Q: Which surface of the target, a cytidyltransferase-like domain-containing protein, does this 76-residue minibinder cover?

Target sequence: MPDFPADETEKIIMKLVMAFGTFDLLHPGHINFLRQAKKYGGLIVVIARDKTVRQVKGKLPRHTEKQRLTAVLGLNLADRAVLGSLKDKYAAIRKYRPGIIVLGYDQKYFTDQLKNFNLKIIRLKAYKPNKYKTSILKLK

Starting binder: MSEVEKLFEEFEKEQEELLKISRKELDKKFDEYFDKMKELGVVKEDEDDHLVFNKKYRGRVAKFGAFFYFVYLLLQ

Co-folded model of the target and the binder:
């Protein structure tokens, strides 16, 4: 399927969906989350930096941010995947201007500042929450 | 032919050997390949300090990422 030309279809459907997360040790819960997110449009995934995860969780992820970035790309679900900014956690939102941000069911993020952006926030259902935990952090 | 094509051909030929090495050595090989991808413009830092991949090489990067993810899964 070719991408639609922006001029002909852009005003009918919100085009860009953004998901944030650490995506360490990818498991079926992460895959299900990204599949759900993809249903809303073109999917941009922002991967939390190692330093940011350490600052929030007190511990480095098992895989480095570069490993986590390439692993997410290997799922072939994201249209674009990027590492987040170390200086401004909202930089990706300002740059890519998504119409929709998807959050995991248990994702704790600073939603007050997200509401300052002109976009929709959607919380997605957890996949087998007792077995898999979605660890998607939006860090300050 | 191109340096990017040579890099990914080298990766493909090395895959069998990568299945046999330790996690520490695997991390080192990953970093070596990633650094080469960055040198060759397969992965770039943009002006906002985001690390992004060049869309031209999306398929090759995806195969690289899927392979390493698979090997790391086997080592768990």
């Amino acid at each position: 399927m070719p991408d639609f030309p922006a001029d002909e279809t852009e005003k009918i459907i919100m085009k860009l969906v953004m998901a944030f997360g650490t995506f360490d040790l990818l498991h079926p819960g992460h895959i299900n989350f990204l599949r759900q997110a993809k249903k809303y449009g073109g999917l941009i995934v922002v991967i939390a930096r190692d330093k940011t995860v350490r600052q929030v969780k007190g511990k480095l992820p098992r895989h480095t941010e570069k490993q986590r970035l390439t692993a997410v790309l290997g799922l072939n679900l994201a249209d674009r995947a990027v590492l987040g900014s170390l200086k401004d956690k909202y930089a990706a939102i300002r740059k890519y201007r998504p119409g929709i941000i998807v959050l995991g069911y248990d994702q704790k993020y600073f939603t007050d500042q997200l509401k300052n952006f002109n976009l929709k926030i959607i919380r997605l259902k957890a996949y087998k929450p007792n077995k898999y935990k979605t660890s998607i952090l939006k860090l300050k | 032919m191109s340096e990017v094509e040579k890099l990914f051909e080298e990766f493909e030929k090395e895959q069998e050997e990568l299945l046999k090495i330790s996690r520490k050595e695997l991390d080192k090989k990953f970093d070596e390949y990633f650094d080469k991808m960055k040198e060759l413009g397969v992965v770039k830092e943009d002006e906002d300090d985001h690390l992004v991949f060049n869309k031209k090489y999306r398929g090759r990067v995806a195969k690289f990422g899927a392979f390493f993810y698979f090997v790391y899964l086997l080592l768990q």

A: The binder's second and third helices lie against the target helix running from Lys66 to Leu75. Its second strand pairs with the target strand at Leu83, and nearby binder residues reach the target's Ala91, Ala92 and Lys95. All structures and binding changes here are computed by a structure prediction model, not measured.

Q: The first trial is Y72F, in the binder's third helix. What happens?

A: Tyr72 rests against target His63 and Gln67 and hydrogen-bonds to the latter. The substitution is predicted to be beneficial, giving a new working design. Phe72 keeps the packing without the hydrogen bond, suggesting that the ring is what counts.

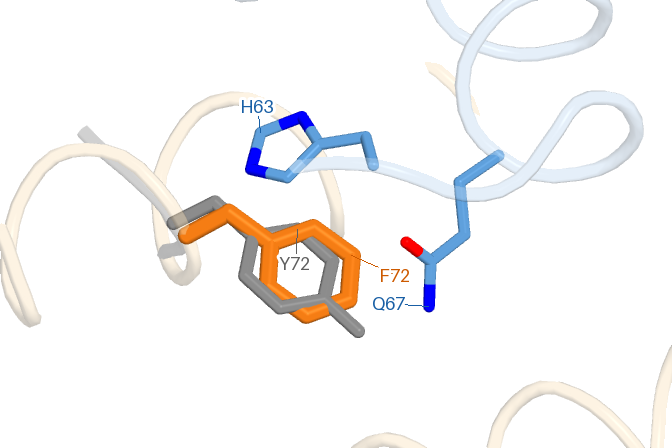
Y72F beside His63 and Gln67, with the old side chain gray, the new one orange and target residues blue. Dashes in these pictures mark polar contacts in a single prediction; a bond that most other predictions lack is treated as absent in the text.

Q: What about D27K+D46E+D49G?

A: Asp27 hydrogen-bonds to target Gln67, while Asp46 and Asp49 form salt bridges with target Lys95 and Arg49, respectively. The variant is far less likely to bind, by the model, and has no reliable pose. Glycine may loosen the binder's second strand, but no substitution is isolated.

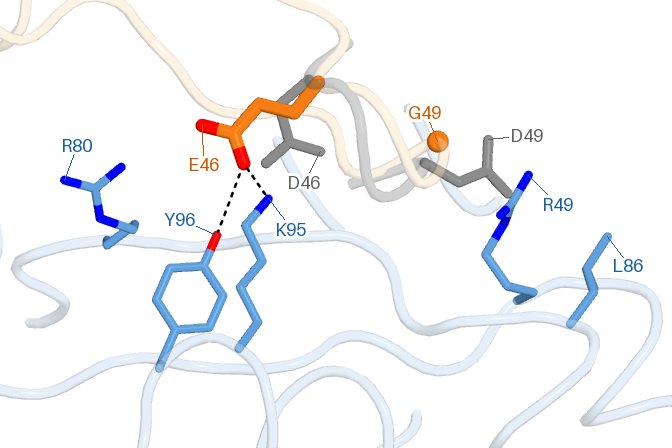
D49G and D46E with target Arg49, Leu86 and Lys95.

Q: And F53I+V61T+G65F?

A: Phe53 packs against target Leu73 and Arg80. Val61 grazes Leu73, and Gly65 grazes target Thr70, Ala71 and Gly74. Predicted affinity is much lower, and the model cannot place the binder confidently. A ring replacing glycine could crowd the facing helices, though the other substitutions may contribute.

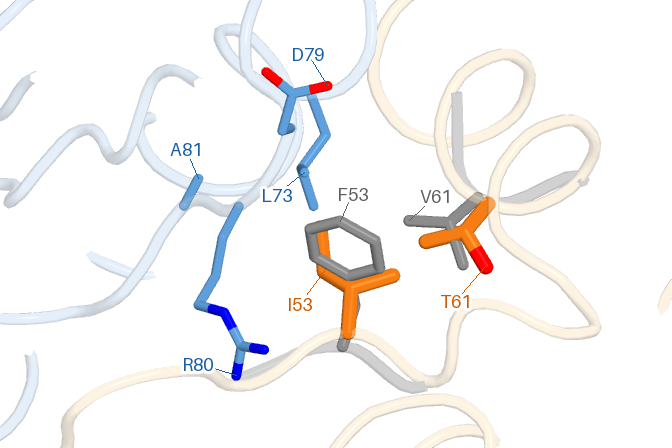
F53I and V61T overlaid on the working design's pose, near target Leu73 and Arg80.

Q: What does F64L do alone?

A: Phe64, in the third helix, leans on target Thr70. The variant is expected to be a much weaker binder. Leu64 makes no consistent target contact, so the longer reach of the ring is probably needed.

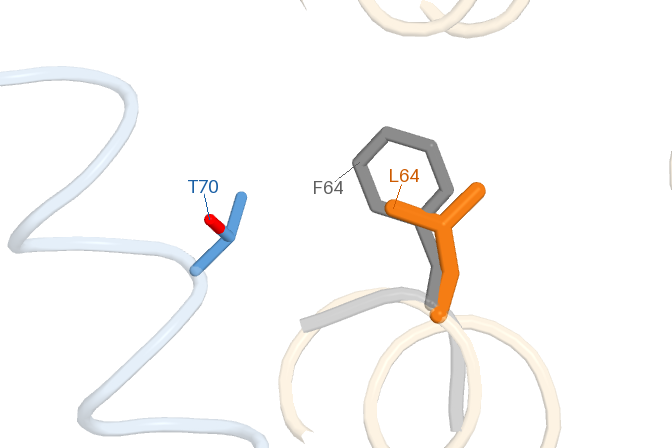
F64L beside target Thr70.

Q: How does D27K+F30H+L51I fare?

A: Asp27 bonds to target Gln67, and Phe30 covers target Lys66, Gln67 and Thr70. Leu51 touches target Leu69 and pairs backbones with target Leu83. Predicted affinity is higher, and all three enter the working design.

Lys27 hydrogen-bonds to the target's Arg62 backbone and, through its own backbone, to Gln67. His30 keeps the packing and adds a hydrogen bond to Thr70, while Ile51 retains the strand pairing. Binder Asp31 gains bonds to target Thr64 and Gln67, although binder Arg23 releases Arg62. This polar network may explain the gain, but the credit belongs to the set.

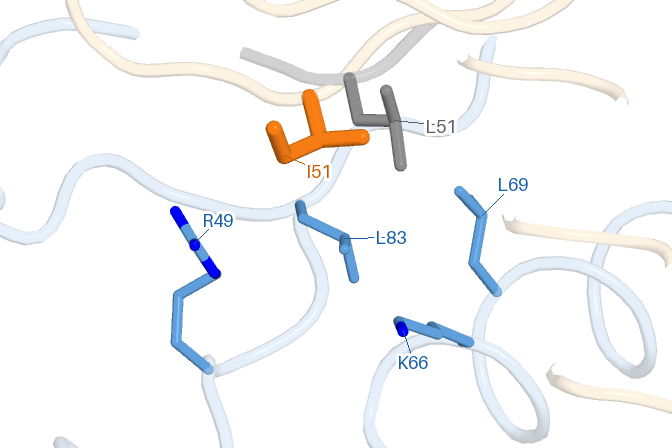
L51I with target Leu69 and Leu83.

Q: What comes of R58I?

A: Arg58 hydrogen-bonds to the backbone of target Ala78. The substitution is predicted to be neutral and is not kept. Ile58 settles against target Leu73, as do binder Val61 and Ala62, so hydrophobic packing may offset the lost bond.

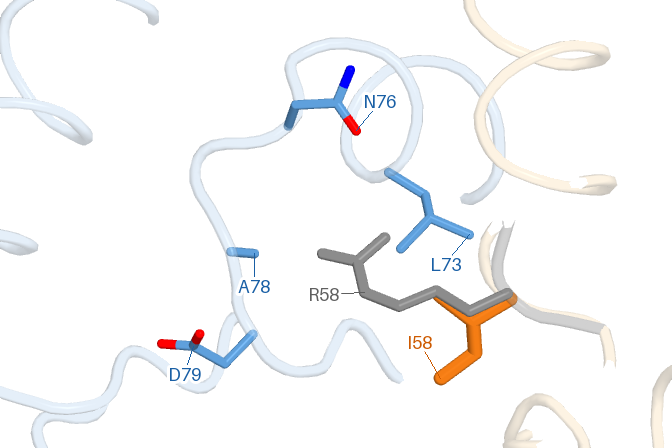
R58I near target Leu73, Ala78 and Asp79.

Q: And H30F+D46E+K55P?

A: His30 packs against the target helix and bonds to its Thr70, Asp46 pairs with target Lys95, and Lys55 sits near the like-charged target Arg80. The combination is predicted to be strongly deleterious. Glu46 keeps the salt bridge and Pro55 only brushes Arg80. Phe30 still packs but cannot hydrogen-bond, and binder Lys27 loses its hold on target Arg62 and Gln67. A weakened polar network is one plausible cause.

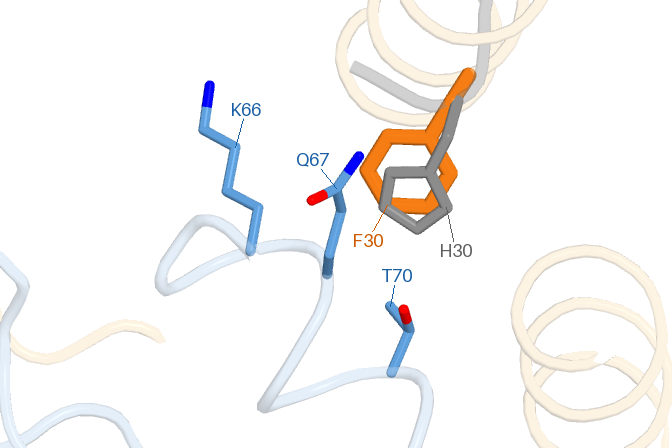
H30F with target Lys66, Gln67 and Thr70.

Q: What happens with F34S+D49T?

A: Phe34 lies across target Lys66, Leu69 and Thr70. Asp49 bonds to target Arg49 through its own backbone, bonds to the target's Leu86 backbone, and touches target Ser85 and Lys87. By the model, binding is far less likely, with no dependable pose. Serine would leave much of the ring's space empty, though threonine's share is unknown.

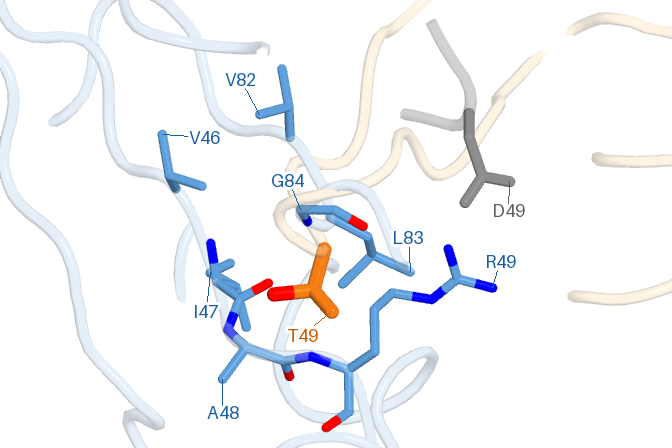
D49T overlaid on the working design's pose, near target Arg49, Leu83 and Gly84.

Q: What about two added hydroxyls, F34Y+F72Y?

A: Phe34 covers that same patch, and Phe72 now touches only target His63. A much weaker binder is expected. Tyr72 keeps His63, but Tyr34 loses target Leu69, and binder Lys27 and Asp31 shed contacts. A hydroxyl at 34 may shift the second helix, and F72Y also reverses an earlier gain.

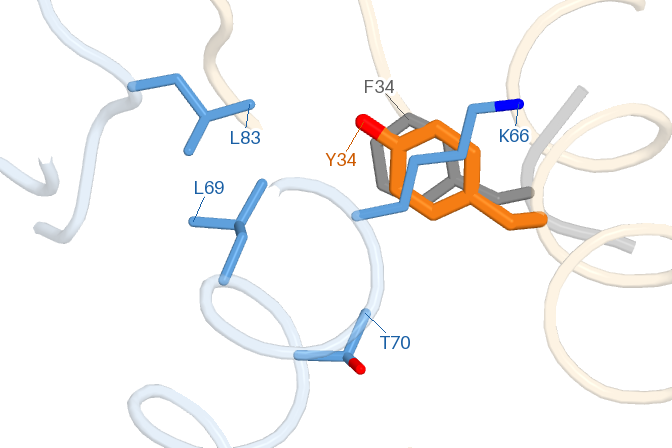
F34Y with target Lys66, Leu69 and Thr70.

Q: How does V52P turn out?

A: Val52, in the second strand, sits against target Val82. Predicted affinity drops sharply. Pro52 only skims that residue, and binder Glu47 and Asp48 lose their salt bridges to target Lys95. Proline lacks a backbone NH and probably distorts the strand beside the pairing at Ile51.

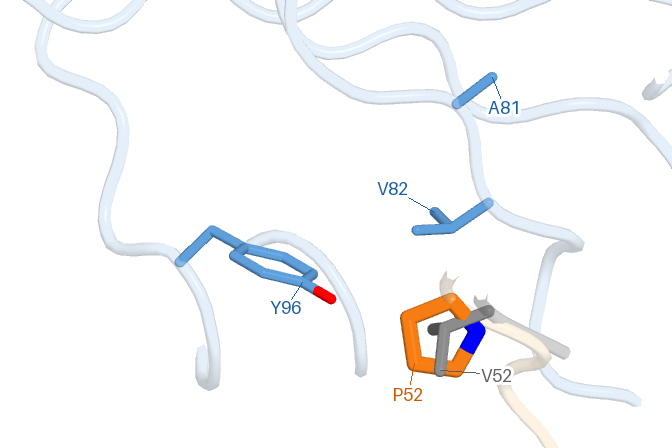
V52P near target Ala81, Val82 and Tyr96.

Q: And H30R+D31Q+G65Y?

A: His30 bonds to target Thr70, Asp31 bonds to target Thr64 and Gln67, and Gly65 lightly meets the target helix. The set is predicted to be highly deleterious, leaving the pose uncertain. Either a disturbed polar network or bulk at 65 could be responsible.

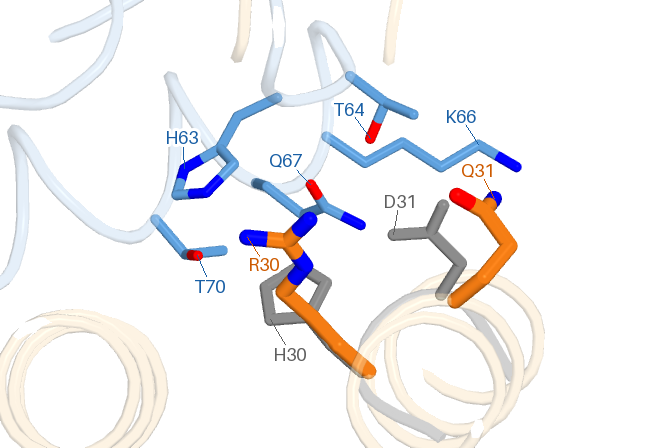
H30R and D31Q overlaid on the working design's pose, near target Thr64, Gln67 and Thr70.

Q: What does D31E+F53A do?

A: Besides its hydrogen bonds, Asp31 packs against target Lys66 and Gln67, while Phe53 contacts target Leu73. Predicted affinity is about the same, so the working design stands. Glu31 trades those bonds for a salt bridge with Lys66, and Ala53 hardly reaches Leu73. The ring at 53 seems dispensable, unless gains elsewhere mask its loss.

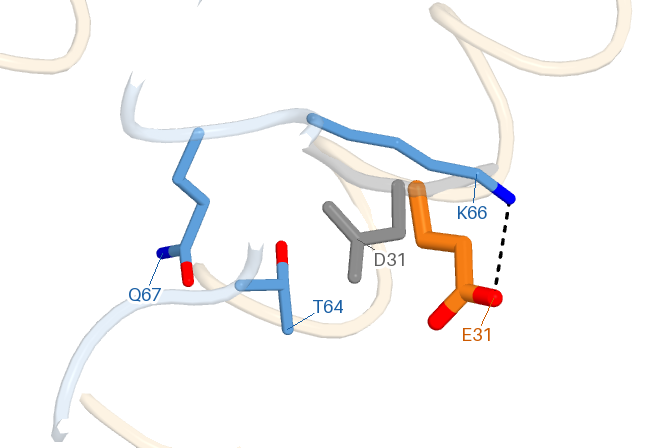
D31E with target Thr64, Lys66 and Gln67.

Q: What about D48G, in the loop before the second strand?

A: Asp48 forms a salt bridge with target Lys95, and its backbone bonds to target Ser85. The model finds this variant far less likely to bind and gives it no trustworthy pose. Glycine removes the charge and adds flexibility, which may unsettle the entry to the strand.

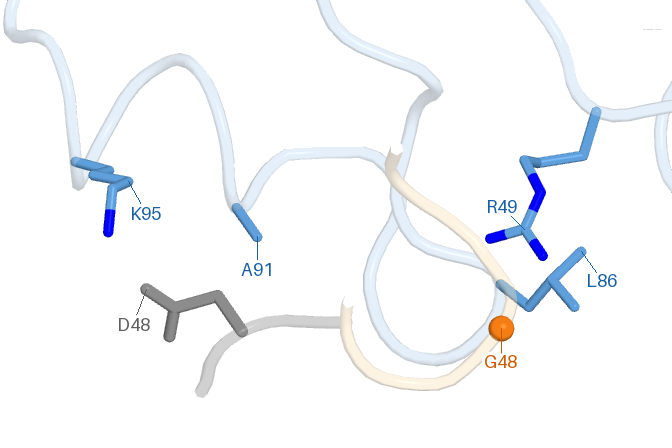
D48G overlaid on the working design's pose, near target Ala91 and Lys95.

Q: How does R58S compare?

A: Arg58 still bonds to the target's Ala78 backbone. Predicted affinity is far lower. Ser58 has no lasting target contact, and binder Lys27 and Asp31 lose hydrogen bonds. Serine apparently offers neither arginine's reach nor isoleucine's compensating packing.

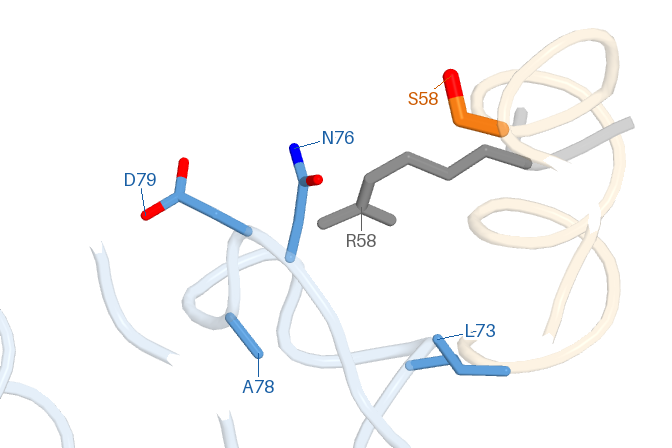
R58S near target Leu73, Ala78 and Asp79.

Q: And K27H+A62G?

A: Lys27 engages target Arg62 and Gln67, while binder Ala62 grazes target Leu73, Gly74 and Asn76. The pair is predicted to be neutral and is not carried forward. His27 gives up Arg62 but packs against target His63 and adds a bond to Gln67, plausibly an even trade. Gly62 remains a marginal contact.

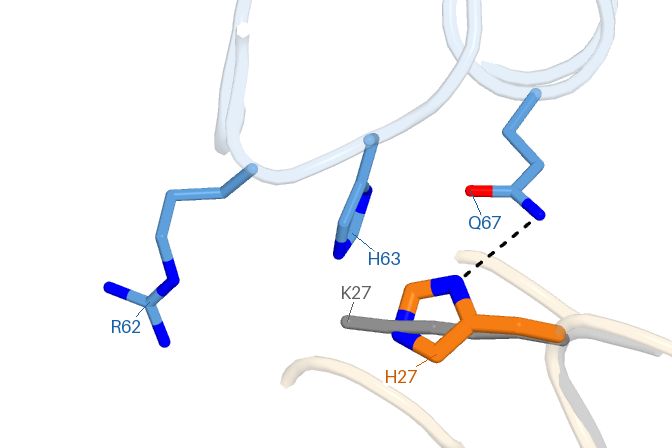
K27H with target Arg62, His63 and Gln67.

Q: What comes of H50M+F53V?

A: His50 lies against target Gly84, Ser85, Ala91 and Ala92, bonding to the Ala92 backbone, and Phe53 touches target Leu73. This variant is expected to be a stronger binder and becomes the working design.

Met50 keeps the packing and extends it to target Lys95. Val53 makes only light contact, while binder Ala62 now packs against Leu73. Flexible, nonpolar methionine may fit the alanine-lined patch better, and valine suits strands, but their effects are not separated. Binder Glu47 and Asp48 lose their Lys95 salt bridges, so those appear nonessential.

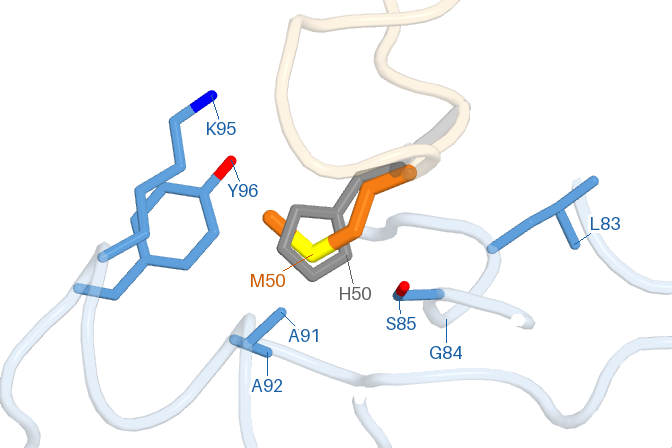
H50M with target Gly84, Ser85, Ala91, Ala92 and Lys95.

Q: What happens with D35Q+D49I+F64T?

A: Asp35 forms a salt bridge with target Lys66, Asp49 contacts target Arg49, Leu86 and Lys87, and Phe64 rests on target Thr70. Predicted affinity falls steeply, and no convincing pose emerges. Given F64L, losing that ring could be enough, though the other substitutions may add to it.

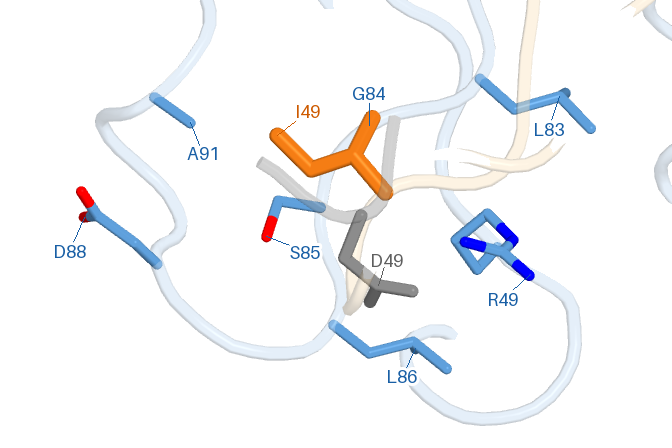
D49I overlaid on the working design's pose, near target Arg49, Ser85 and Leu86.

Q: And F34Y+I51F+G65L?

A: Phe34 packs against the target helix, Gly65 just touches it, and Ile51 pairs with target Leu83. The variant is expected to bind much more weakly, and its placement is uncertain. All three side chains grow, so crowding is a reasonable guess.

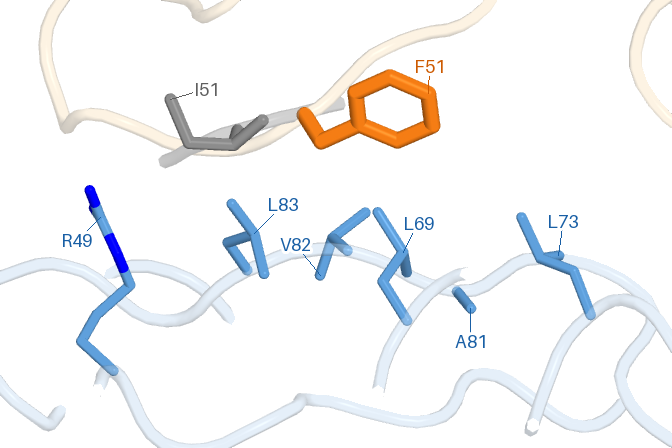
I51F with target Leu69, Leu73 and Leu83.

Q: What does D49A do alone?

A: Asp49 hydrogen-bonds to target Arg49 and Leu86 and touches target Lys87. The substitution is predicted to be neutral and is not adopted. Ala49 loses the Leu86 bond but keeps the Lys87 contact and its backbone bond to Arg49. The acid seems unnecessary, so its loss alone probably does not explain the earlier combinations involving 49.

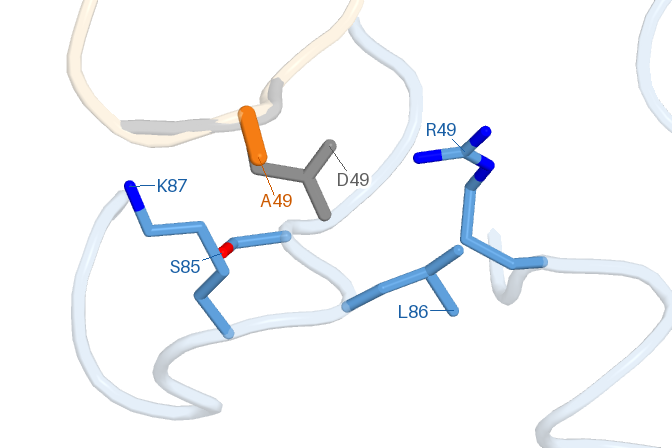
D49A with target Arg49, Leu86 and Lys87.

Q: Which design is best overall?

A: The one carrying D27K+F30H+H50M+L51I+F53V+Y72F. Its modelled interface is confident, and its predicted affinity is far higher than the starting binder's.

Final sequence: MSEVEKLFEEFEKEQEELLKISRKELKKKHDEYFDKMKELGVVKEDEDDMIVVNKKYRGRVAKFGAFFYFVFLLLQ

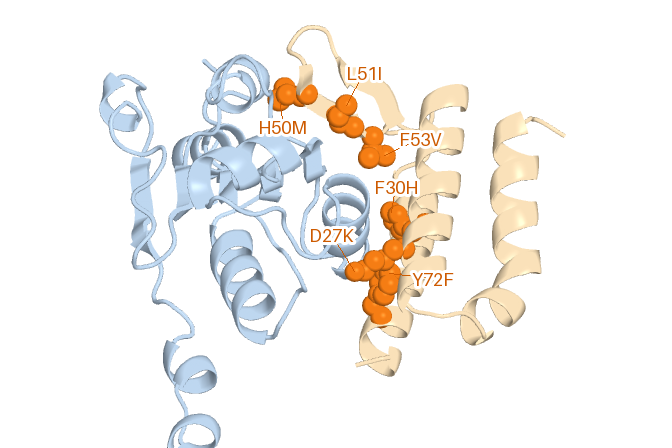
The final complex, target pale blue and binder pale orange, with side chains that differ from the start as orange spheres.

Q: What does this target want from a binder?

A: Along the target helix, the predictions favor phenylalanine at binder positions 34 and 64, against Thr70, and at 72, against His63. Beside these they favor a polar network reaching target Arg62, Thr64, Gln67 and Thr70: lysine or histidine at 27, histidine at 30 and an acid at 31.

At the target strand, they favor an intact backbone pairing from Ile51 and valine at 52, with Met50 over target Ala91 and Ala92. Binder Asp48 is best retained, while 49 accepts alanine and 53 can be small. Position 58 needs either arginine's reach or hydrophobic packing against target Leu73.

They disfavor glycine at 48, proline at 52, serine at 58 and leucine at 64. Replacing Phe34 or enlarging Gly65 also looks risky, although that evidence comes only from combined substitutions.